Mutational refinement of an antibody Fv against the mRNA interferase HigB

The binder covered a patch of the bacterial mRNA interferase HigB formed by strands and adjoining helical and loop segments, where hydrophobic side chains lay among charged ones. All structures and effects on binding described here were computational predictions, presumably reasonable, and none was measured.

The target sequence was: MRTIKESTLTEYCKQSKYQQAEESVKAWIYEVRFSTWNNAKELKAKYGNASIISSKRVVFNIKGNDYRLIIDIEYKLKIVFVVWFGMHKEYDKIDAKTVSYETSMIR

The starting Fv was: VH: QVQLVQSGAEVKKPGSSVKVSCKASGYTFTDYFIHWVRQAPGQGLEWIGVIDPEDGNTAYNQKFKGRATITADKSTSTAYMELSSLRSEDTAVYYCARVDGGFWSLDAIYDVWGQGTLVTVSS VL: QIQLTQSPSSLSASVGDRVTITCSASSSVEYLYWYQQKPGKAPKAWIYKTSNLESGVPSRFSGSGSGTDYTLTISSLQPEDFATYYCQQGEISDGTFGGGTKVEIK

The two are predicted to dock like this:
Amino acid sequence: MRTIKESTLTEYCKQSKYQQAEESVKAWIYEVRFSTWNNAKELKAKYGNASIISSKRVVFNIKGNDYRLIIDIEYKLKIVFVVWFGMHKEYDKIDAKTVSYETSMIR
Amino acid sequence: QVQLVQSGAEVKKPGSSVKVSCKASGYTFTDYFIHWVRQAPGQGLEWIGVIDPEDGNTAYNQKFKGRATITADKSTSTAYMELSSLRSEDTAVYYCARVDGGFWSLDAIYDVWGQGTLVTVSS
Amino acid sequence: QIQLTQSPSSLSASVGDRVTITCSASSSVEYLYWYQQKPGKAPKAWIYKTSNLESGVPSRFSGSGSGTDYTLTISSLQPEDFATYYCQQGEISDGTFGGGTKVEIK
């Protein structure tokens, strides 16, 4: 599946407070690149600790429980949109259901 | 400047096929979805389908699945829509359109439209 | 697959009238989009994400709604506002349009 955009996520993780996540983020990008999920059930089978927020929105744990990655997924087009990335404590201060890429700090 | 330029008007017989082209310029073709929409004379807008020009993945309105084929050529920055087994009801203006600022979202408005291509199906 | 029902299908109004157009979805949507189309022209993007006016759209236009019920309102109709207005859901893989509302001079 294609991630839109991988570079937005990898460049964001070059910041000093996110550097510890960089390898784990690259591993996640690589795994998604070779995945072809047709629905949330198939995704959840691969990522058992992922949270299915809605029909499109999924939250991943990155580097154990240290970081959160929020994405929107379009299964028909095999596309994953990066919405938000941050530390666990930052995630606790946002509403995962309503945060948008346009208001996200990763932008 | 961002522009979508479509191929010219066509007159077709029932049972034949038509292929409409949509050439993009002024932006990175593979960064934006291209949608196809038609409008029969005196009728409303009807969504046909969408393509991701980077990898060629498509989705279609179920009404057109099996008859419509949307493709893209990255080397010429051109999208195509082919409609087969034409009927008189397929007489319409066919538009291509680009999603505006919603590339980072699964929902977006179409801000750039082609000029439209009239396809007339008559015996 | 979602269905979008616009009401009314057409209306006649005088310059200066307040006009309200409704769009009802068969299931809840996050955002709704509006287009203006004049005869012989491609549609124009008009209102995005329910309530945001596109650049150049007069402030007499407004959009509102949530869930399944959405409206486009013209506070004081002007001669250039006579057109057909379409709602659309913003799903990338399903660009369903409403049936349109034609606004005509009385």

Binder residues carry the prefix H: or L: for the heavy or light chain, and target residues have none. Numbering is sequential along each chain.

Initially, H:Phe33, H:Val50 and H:Leu106 together covered Leu77, Ile79 and Phe81, while H:Asp52 and H:Asp55 formed salt bridges with Arg2. Each round mutated the best design so far, termed the reference, and was judged against it.

Following H:leucine 106 to phenylalanine and L:serine 93 to methionine in round 1, the Fv was predicted to bind far less tightly. The leucine had rested against Lys56, Asp72 and Phe81, and the serine had hydrogen-bonded to Glu74. The variant could not be placed reliably, perhaps because of added bulk or the missing hydroxyl, and was discarded.

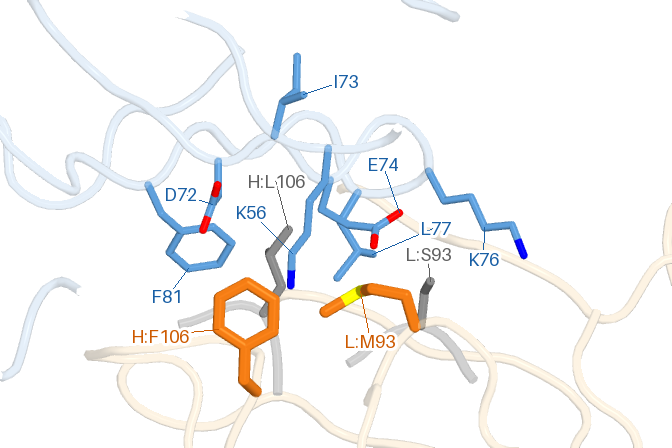
H:leucine 106 to phenylalanine and L:serine 93 to methionine near Asp72, Glu74 and Phe81, with old side chains gray, new ones orange and target residues blue. Throughout, dashed lines are the polar contacts of just the one model drawn; some don't hold up in repeat predictions, and the text doesn't count them.

In round 2, H:phenylalanine 33 to isoleucine with H:phenylalanine 103 to tyrosine was modelled as roughly affinity-neutral, and the reference stood. H:Ile33 only grazed Ile79, where the ring had covered Leu77, Ile79 and Phe81. H:Tyr103 kept the contact with Ile4, and L:Ser93 gained one with Leu77. The ring at H:33 thus seemed dispensable.

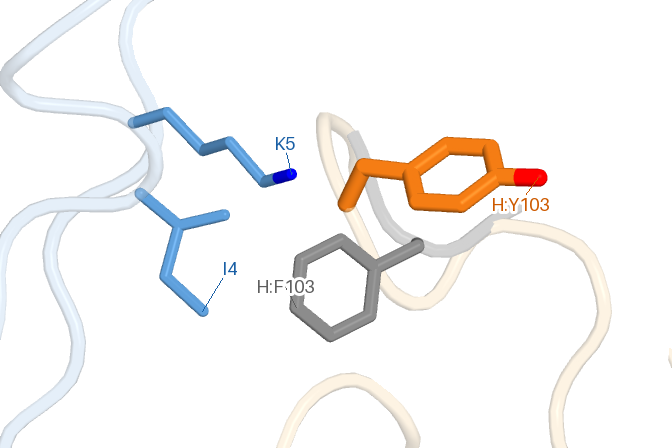
H:phenylalanine 103 to tyrosine beside Ile4 and Lys5.

The computed outcome of round 3, H:valine 50 to aspartate with H:tryptophan 104 to tyrosine, was a large loss of binding. The valine had contacted Leu77, and the tryptophan Lys5 and Tyr101. No dependable complex emerged, and the pair was dropped. A carboxylate against Leu77 was plausibly costly, although its effect was not isolated.

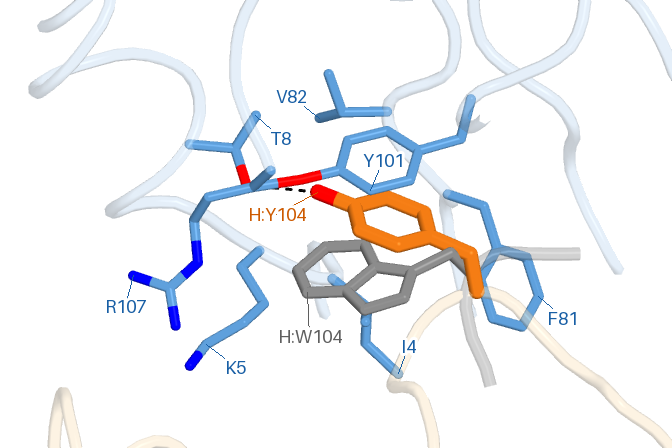
H:tryptophan 104 to tyrosine among Ile4, Lys5 and Tyr101.

Introduced in round 4, H:tryptophan 104 to glycine and L:isoleucine 92 to leucine improved the predicted affinity, and both entered the reference. L:Leu92 settled against Leu77, which isoleucine had hardly reached. The glycine gave up the tryptophan's packing against Lys5 and Tyr101, while H:Asp52 lost Ile79 and H:Phe103 lost Ile4. Better coverage of Leu77, or a more relaxed CDR-H3, may have outweighed these losses.

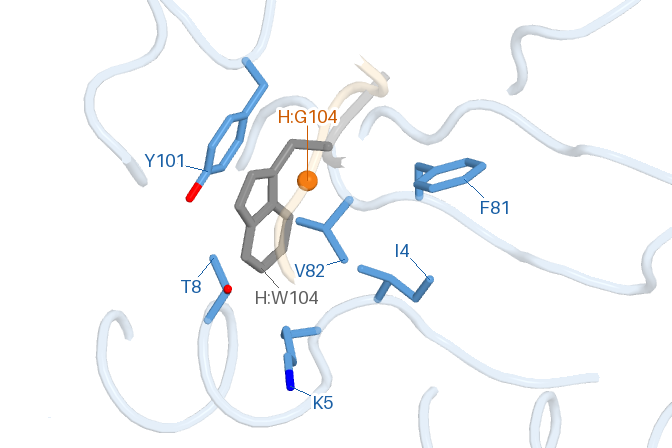
H:tryptophan 104 to glycine with Ile4, Lys5, Phe81 and Tyr101.

Round 5 combined H:glutamate 54 to glutamine with H:serine 105 to tyrosine: predicted binding held steady, and neither was retained. Glutamine lay against Arg2 as glutamate had, suggesting that the charge mattered little at this stage. The tyrosine traded the serine's contact with Tyr101 for one with Asp72.

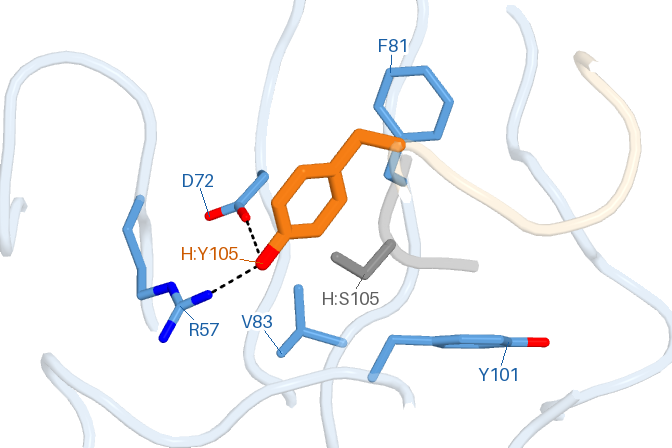
H:serine 105 to tyrosine near Asp72, Phe81 and Tyr101.

After H:aspartate 52 to lysine and H:phenylalanine 103 to glutamine in round 6, the Fv was expected to bind much more weakly. The aspartate had paired with Arg2, and the phenylalanine had by then come to lie against Tyr101. Repulsion between lysine and Arg2 was a likely cause, but the rejected variant gave no trustworthy structure to confirm it.

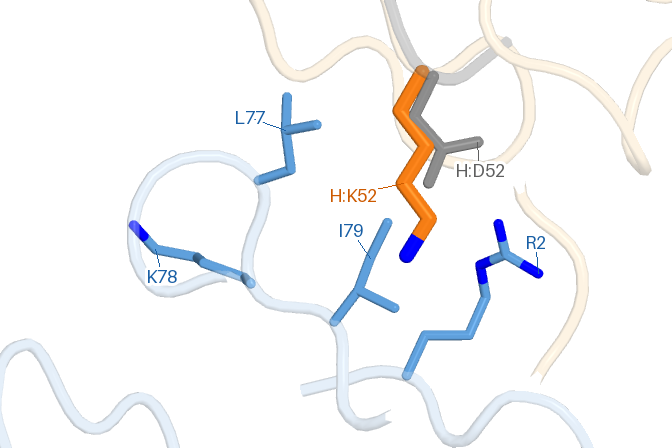
H:aspartate 52 to lysine, overlaid on the reference pose, near Arg2 and Ile79.

In round 7, H:asparagine 57 to phenylalanine with H:glycine 102 to arginine was computed to be strongly affinity-reducing and was set aside. The asparagine had hydrogen-bonded to the Leu77 backbone, which a phenylalanine side chain cannot do. The glycine had brushed Ile4 and Lys5, where arginine might have met crowding and like charge. The new binding geometry remained uncertain.

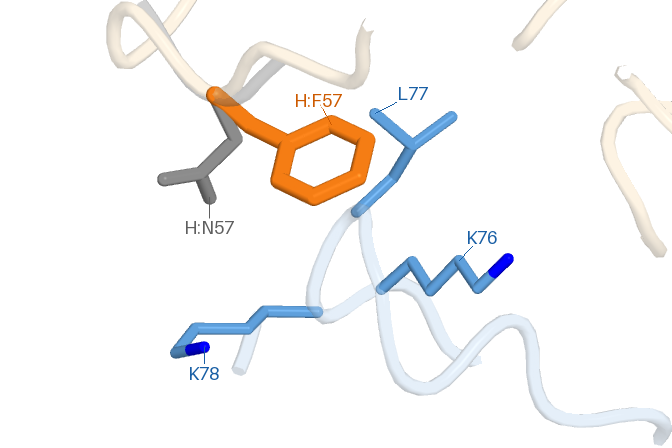
H:asparagine 57 to phenylalanine, overlaid on the reference pose, beside Lys76, Leu77 and Lys78.

The predicted result of round 8, H:alanine 59 to tryptophan with H:glycine 104 to alanine, was a steep loss of binding, so the reference remained. H:Ala59 had touched Lys76, and H:Gly104 had skimmed Ile4, Phe81, Val82 and Tyr101. Both mutations added volume, but without a credible complex neither could be singled out.

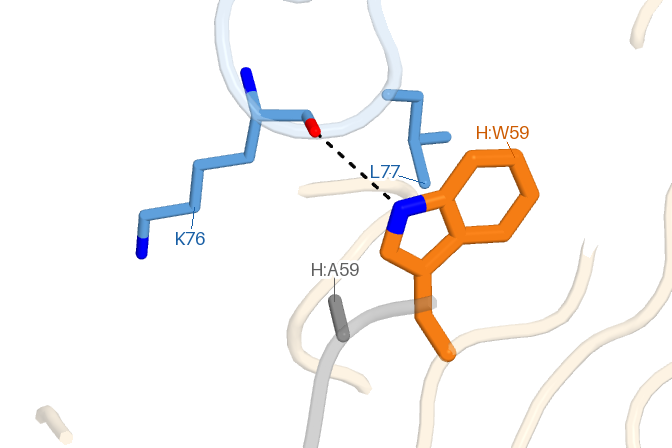
H:alanine 59 to tryptophan beside Lys76 and Leu77.

Introduced in round 9, H:aspartate 52 to lysine and H:threonine 58 to aspartate severely compromised the modelled affinity and were not kept. The threonine had made only glancing contact with Lys76 and Leu77, whereas the lysine again reversed a charge facing Arg2. A second failure to obtain a reliable placement strengthened the suspicion against H:Lys52.

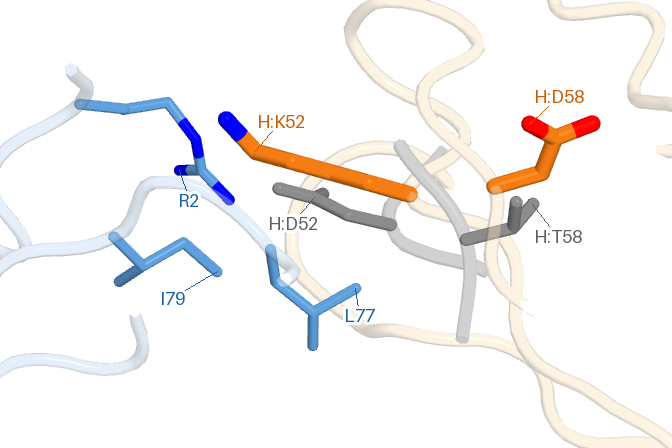
H:aspartate 52 to lysine and H:threonine 58 to aspartate, overlaid on the reference pose, with Arg2, Leu77 and Ile79.

Round 10 paired H:phenylalanine 103 to tyrosine with L:serine 93 to tyrosine: predicted binding deteriorated sharply, leaving the reference unchanged. H:Tyr103 kept Tyr101 and added Glu102, but L:Tyr93 lost the hydrogen bond to Glu74 and most contact with Lys76. Relief of the like-charge approach between L:Glu91 and Glu74 did not compensate. Since H:Tyr103 had appeared tolerable in round 2, the light-chain mutation was the likelier cause.

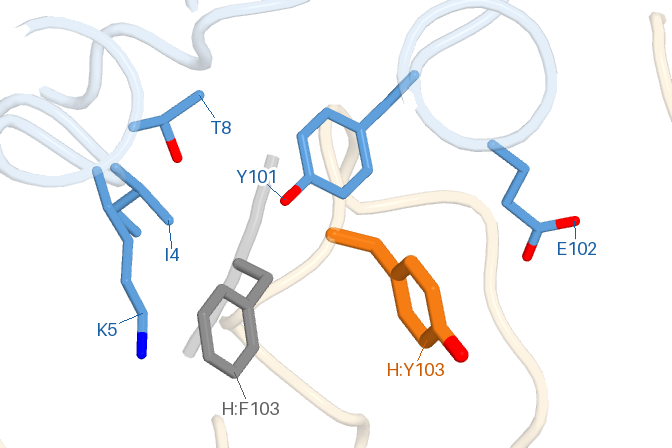
H:phenylalanine 103 to tyrosine near Tyr101 and Glu102.

Following H:glycine 101 to isoleucine and H:phenylalanine 103 to asparagine in round 11, the Fv was predicted to bind more tightly and became the reference. The isoleucine packed against Ile4, which glycine had scarcely touched. The asparagine stayed against Tyr101 and added a backbone hydrogen bond with it, and H:Phe33 regained Leu77. Both hydrophobic burial and the polar contact may have contributed.

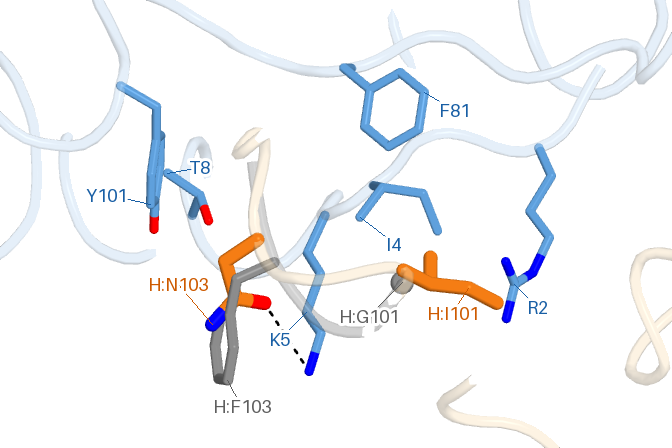
H:glycine 101 to isoleucine and H:phenylalanine 103 to asparagine with Ile4, Phe81 and Tyr101.

In round 12, H:phenylalanine 33 to tyrosine with H:isoleucine 101 to valine was modelled as markedly affinity-reducing and was rejected. The tyrosine held Ile79 but lost Leu77 and Phe81, and the shorter valine only grazed Ile4. The light chain gained packing against Leu77 and Glu74 but lost it at Lys76. Two conservative mutations had apparently loosened the hydrophobic centre.

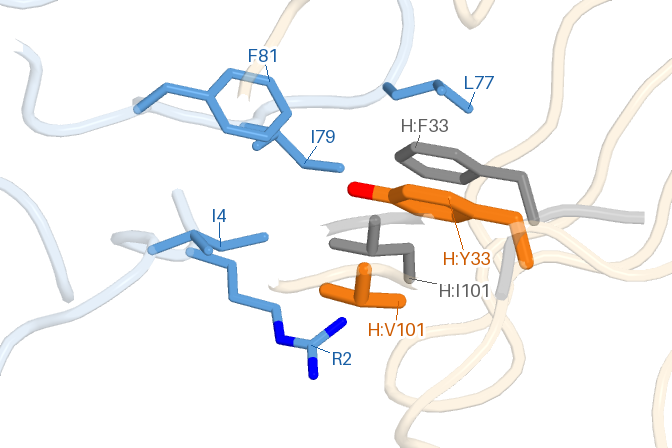
H:phenylalanine 33 to tyrosine and H:isoleucine 101 to valine among Ile4, Leu77, Ile79 and Phe81.

The computed outcome of round 13, H:aspartate 52 to valine with H:alanine 59 to tryptophan, was a loss of binding, and the reference stood. The valine exchanged the Arg2 salt bridge for contact with Leu77, against which H:Asn57 no longer packed. The tryptophan, like alanine, reached only Lys76. Leaving Arg2 without a partner at H:52 probably contributed.

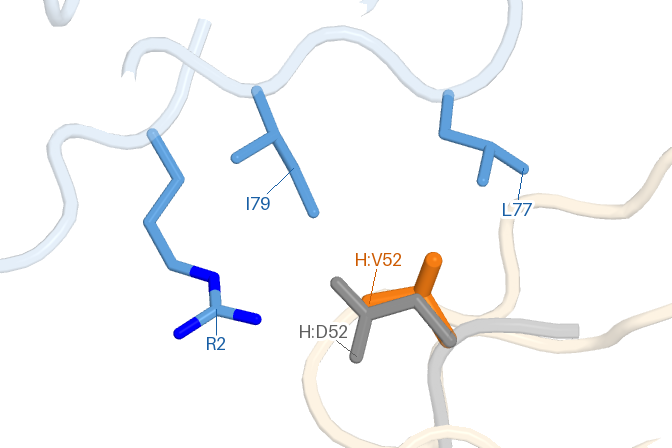
H:aspartate 52 to valine near Arg2, Leu77 and Ile79.

Introduced in round 14, H:phenylalanine 33 to arginine and H:asparagine 103 to tryptophan greatly compromised the predicted affinity and were discarded. Arginine retained only a faint contact with Leu77, presumably because its charge suited the hydrophobic patch poorly. Tryptophan spread across Ile4, Lys5, Thr8 and Tyr101, but the backbone hydrogen bond disappeared, as did the contact of H:Leu106 with Asp72.

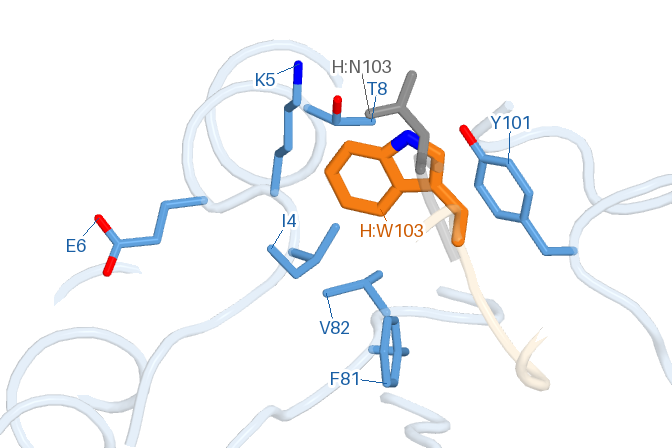
H:asparagine 103 to tryptophan with Ile4, Lys5, Thr8 and Tyr101.

Round 15 combined H:phenylalanine 33 to valine with H:aspartate 52 to tyrosine: predicted binding improved, and both were carried forward. The valine merely brushed Leu77, while the tyrosine replaced the aspartate's salt bridge with packing against Arg2 and Ile79. H:Glu54 and H:Asp55 gained salt bridges to Arg2, and H:Ile101 reached Phe81. Neighbouring side chains thus appeared to take over the roles of the lost ring and charge.

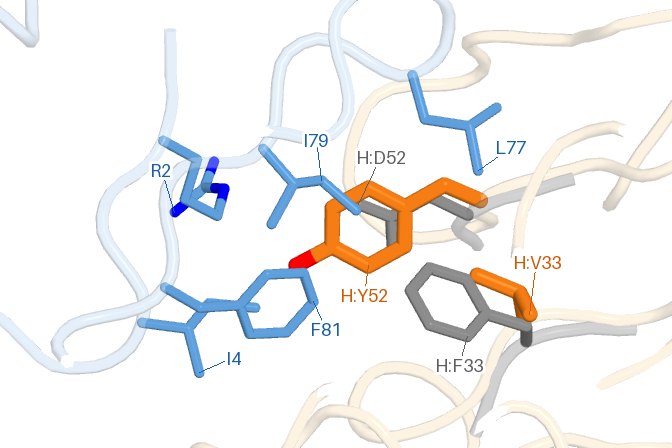
H:phenylalanine 33 to valine and H:aspartate 52 to tyrosine with Arg2, Leu77, Ile79 and Phe81.

The round 15 design was the best overall and was predicted to bind far better than the starting Fv. It carried H:Val33, H:Tyr52, H:Ile101, H:Asn103, H:Gly104 and L:Leu92, and its interface was modelled with confidence.

Its sequence was: VH: QVQLVQSGAEVKKPGSSVKVSCKASGYTFTDYVIHWVRQAPGQGLEWIGVIYPEDGNTAYNQKFKGRATITADKSTSTAYMELSSLRSEDTAVYYCARVDIGNGSLDAIYDVWGQGTLVTVSS VL: QIQLTQSPSSLSASVGDRVTITCSASSSVEYLYWYQQKPGKAPKAWIYKTSNLESGVPSRFSGSGSGTDYTLTISSLQPEDFATYYCQQGELSDGTFGGGTKVEIK

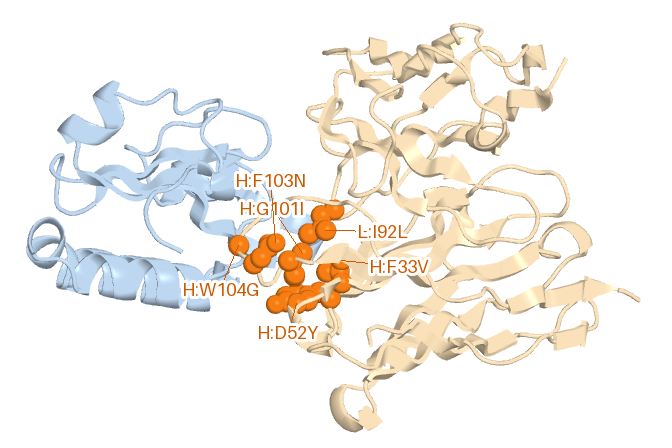
The final complex, with the target pale blue, the binder pale orange and side chains that differ from the start as orange spheres.

Overall, the predictions favored nonpolar coverage of Ile4, Leu77, Ile79 and Phe81, supplied by the aliphatic H:Val50, H:Ile101, H:Leu106 and L:Leu92 and the aromatic H:Tyr52. Around this centre they favored acids facing basic residues, with H:Glu54 and H:Asp55 at Arg2 and L:Glu30 and L:Glu91 at Lys56. Compact residues provided the hydrogen bonds: H:Asn57 to the Leu77 backbone, L:Ser93 to Glu74, and the H:Gly102 backbone to Lys5.

Because mutations came in pairs, individual liabilities remained inferences. The predictions argued against lysine at H:52, charge at H:50, arginine or tyrosine at H:33, a shorter side chain at H:101, and bulk at L:93, H:57, H:59 or H:102. They accommodated small residues at H:33 and H:104 when other side chains covered the hydrophobic patch.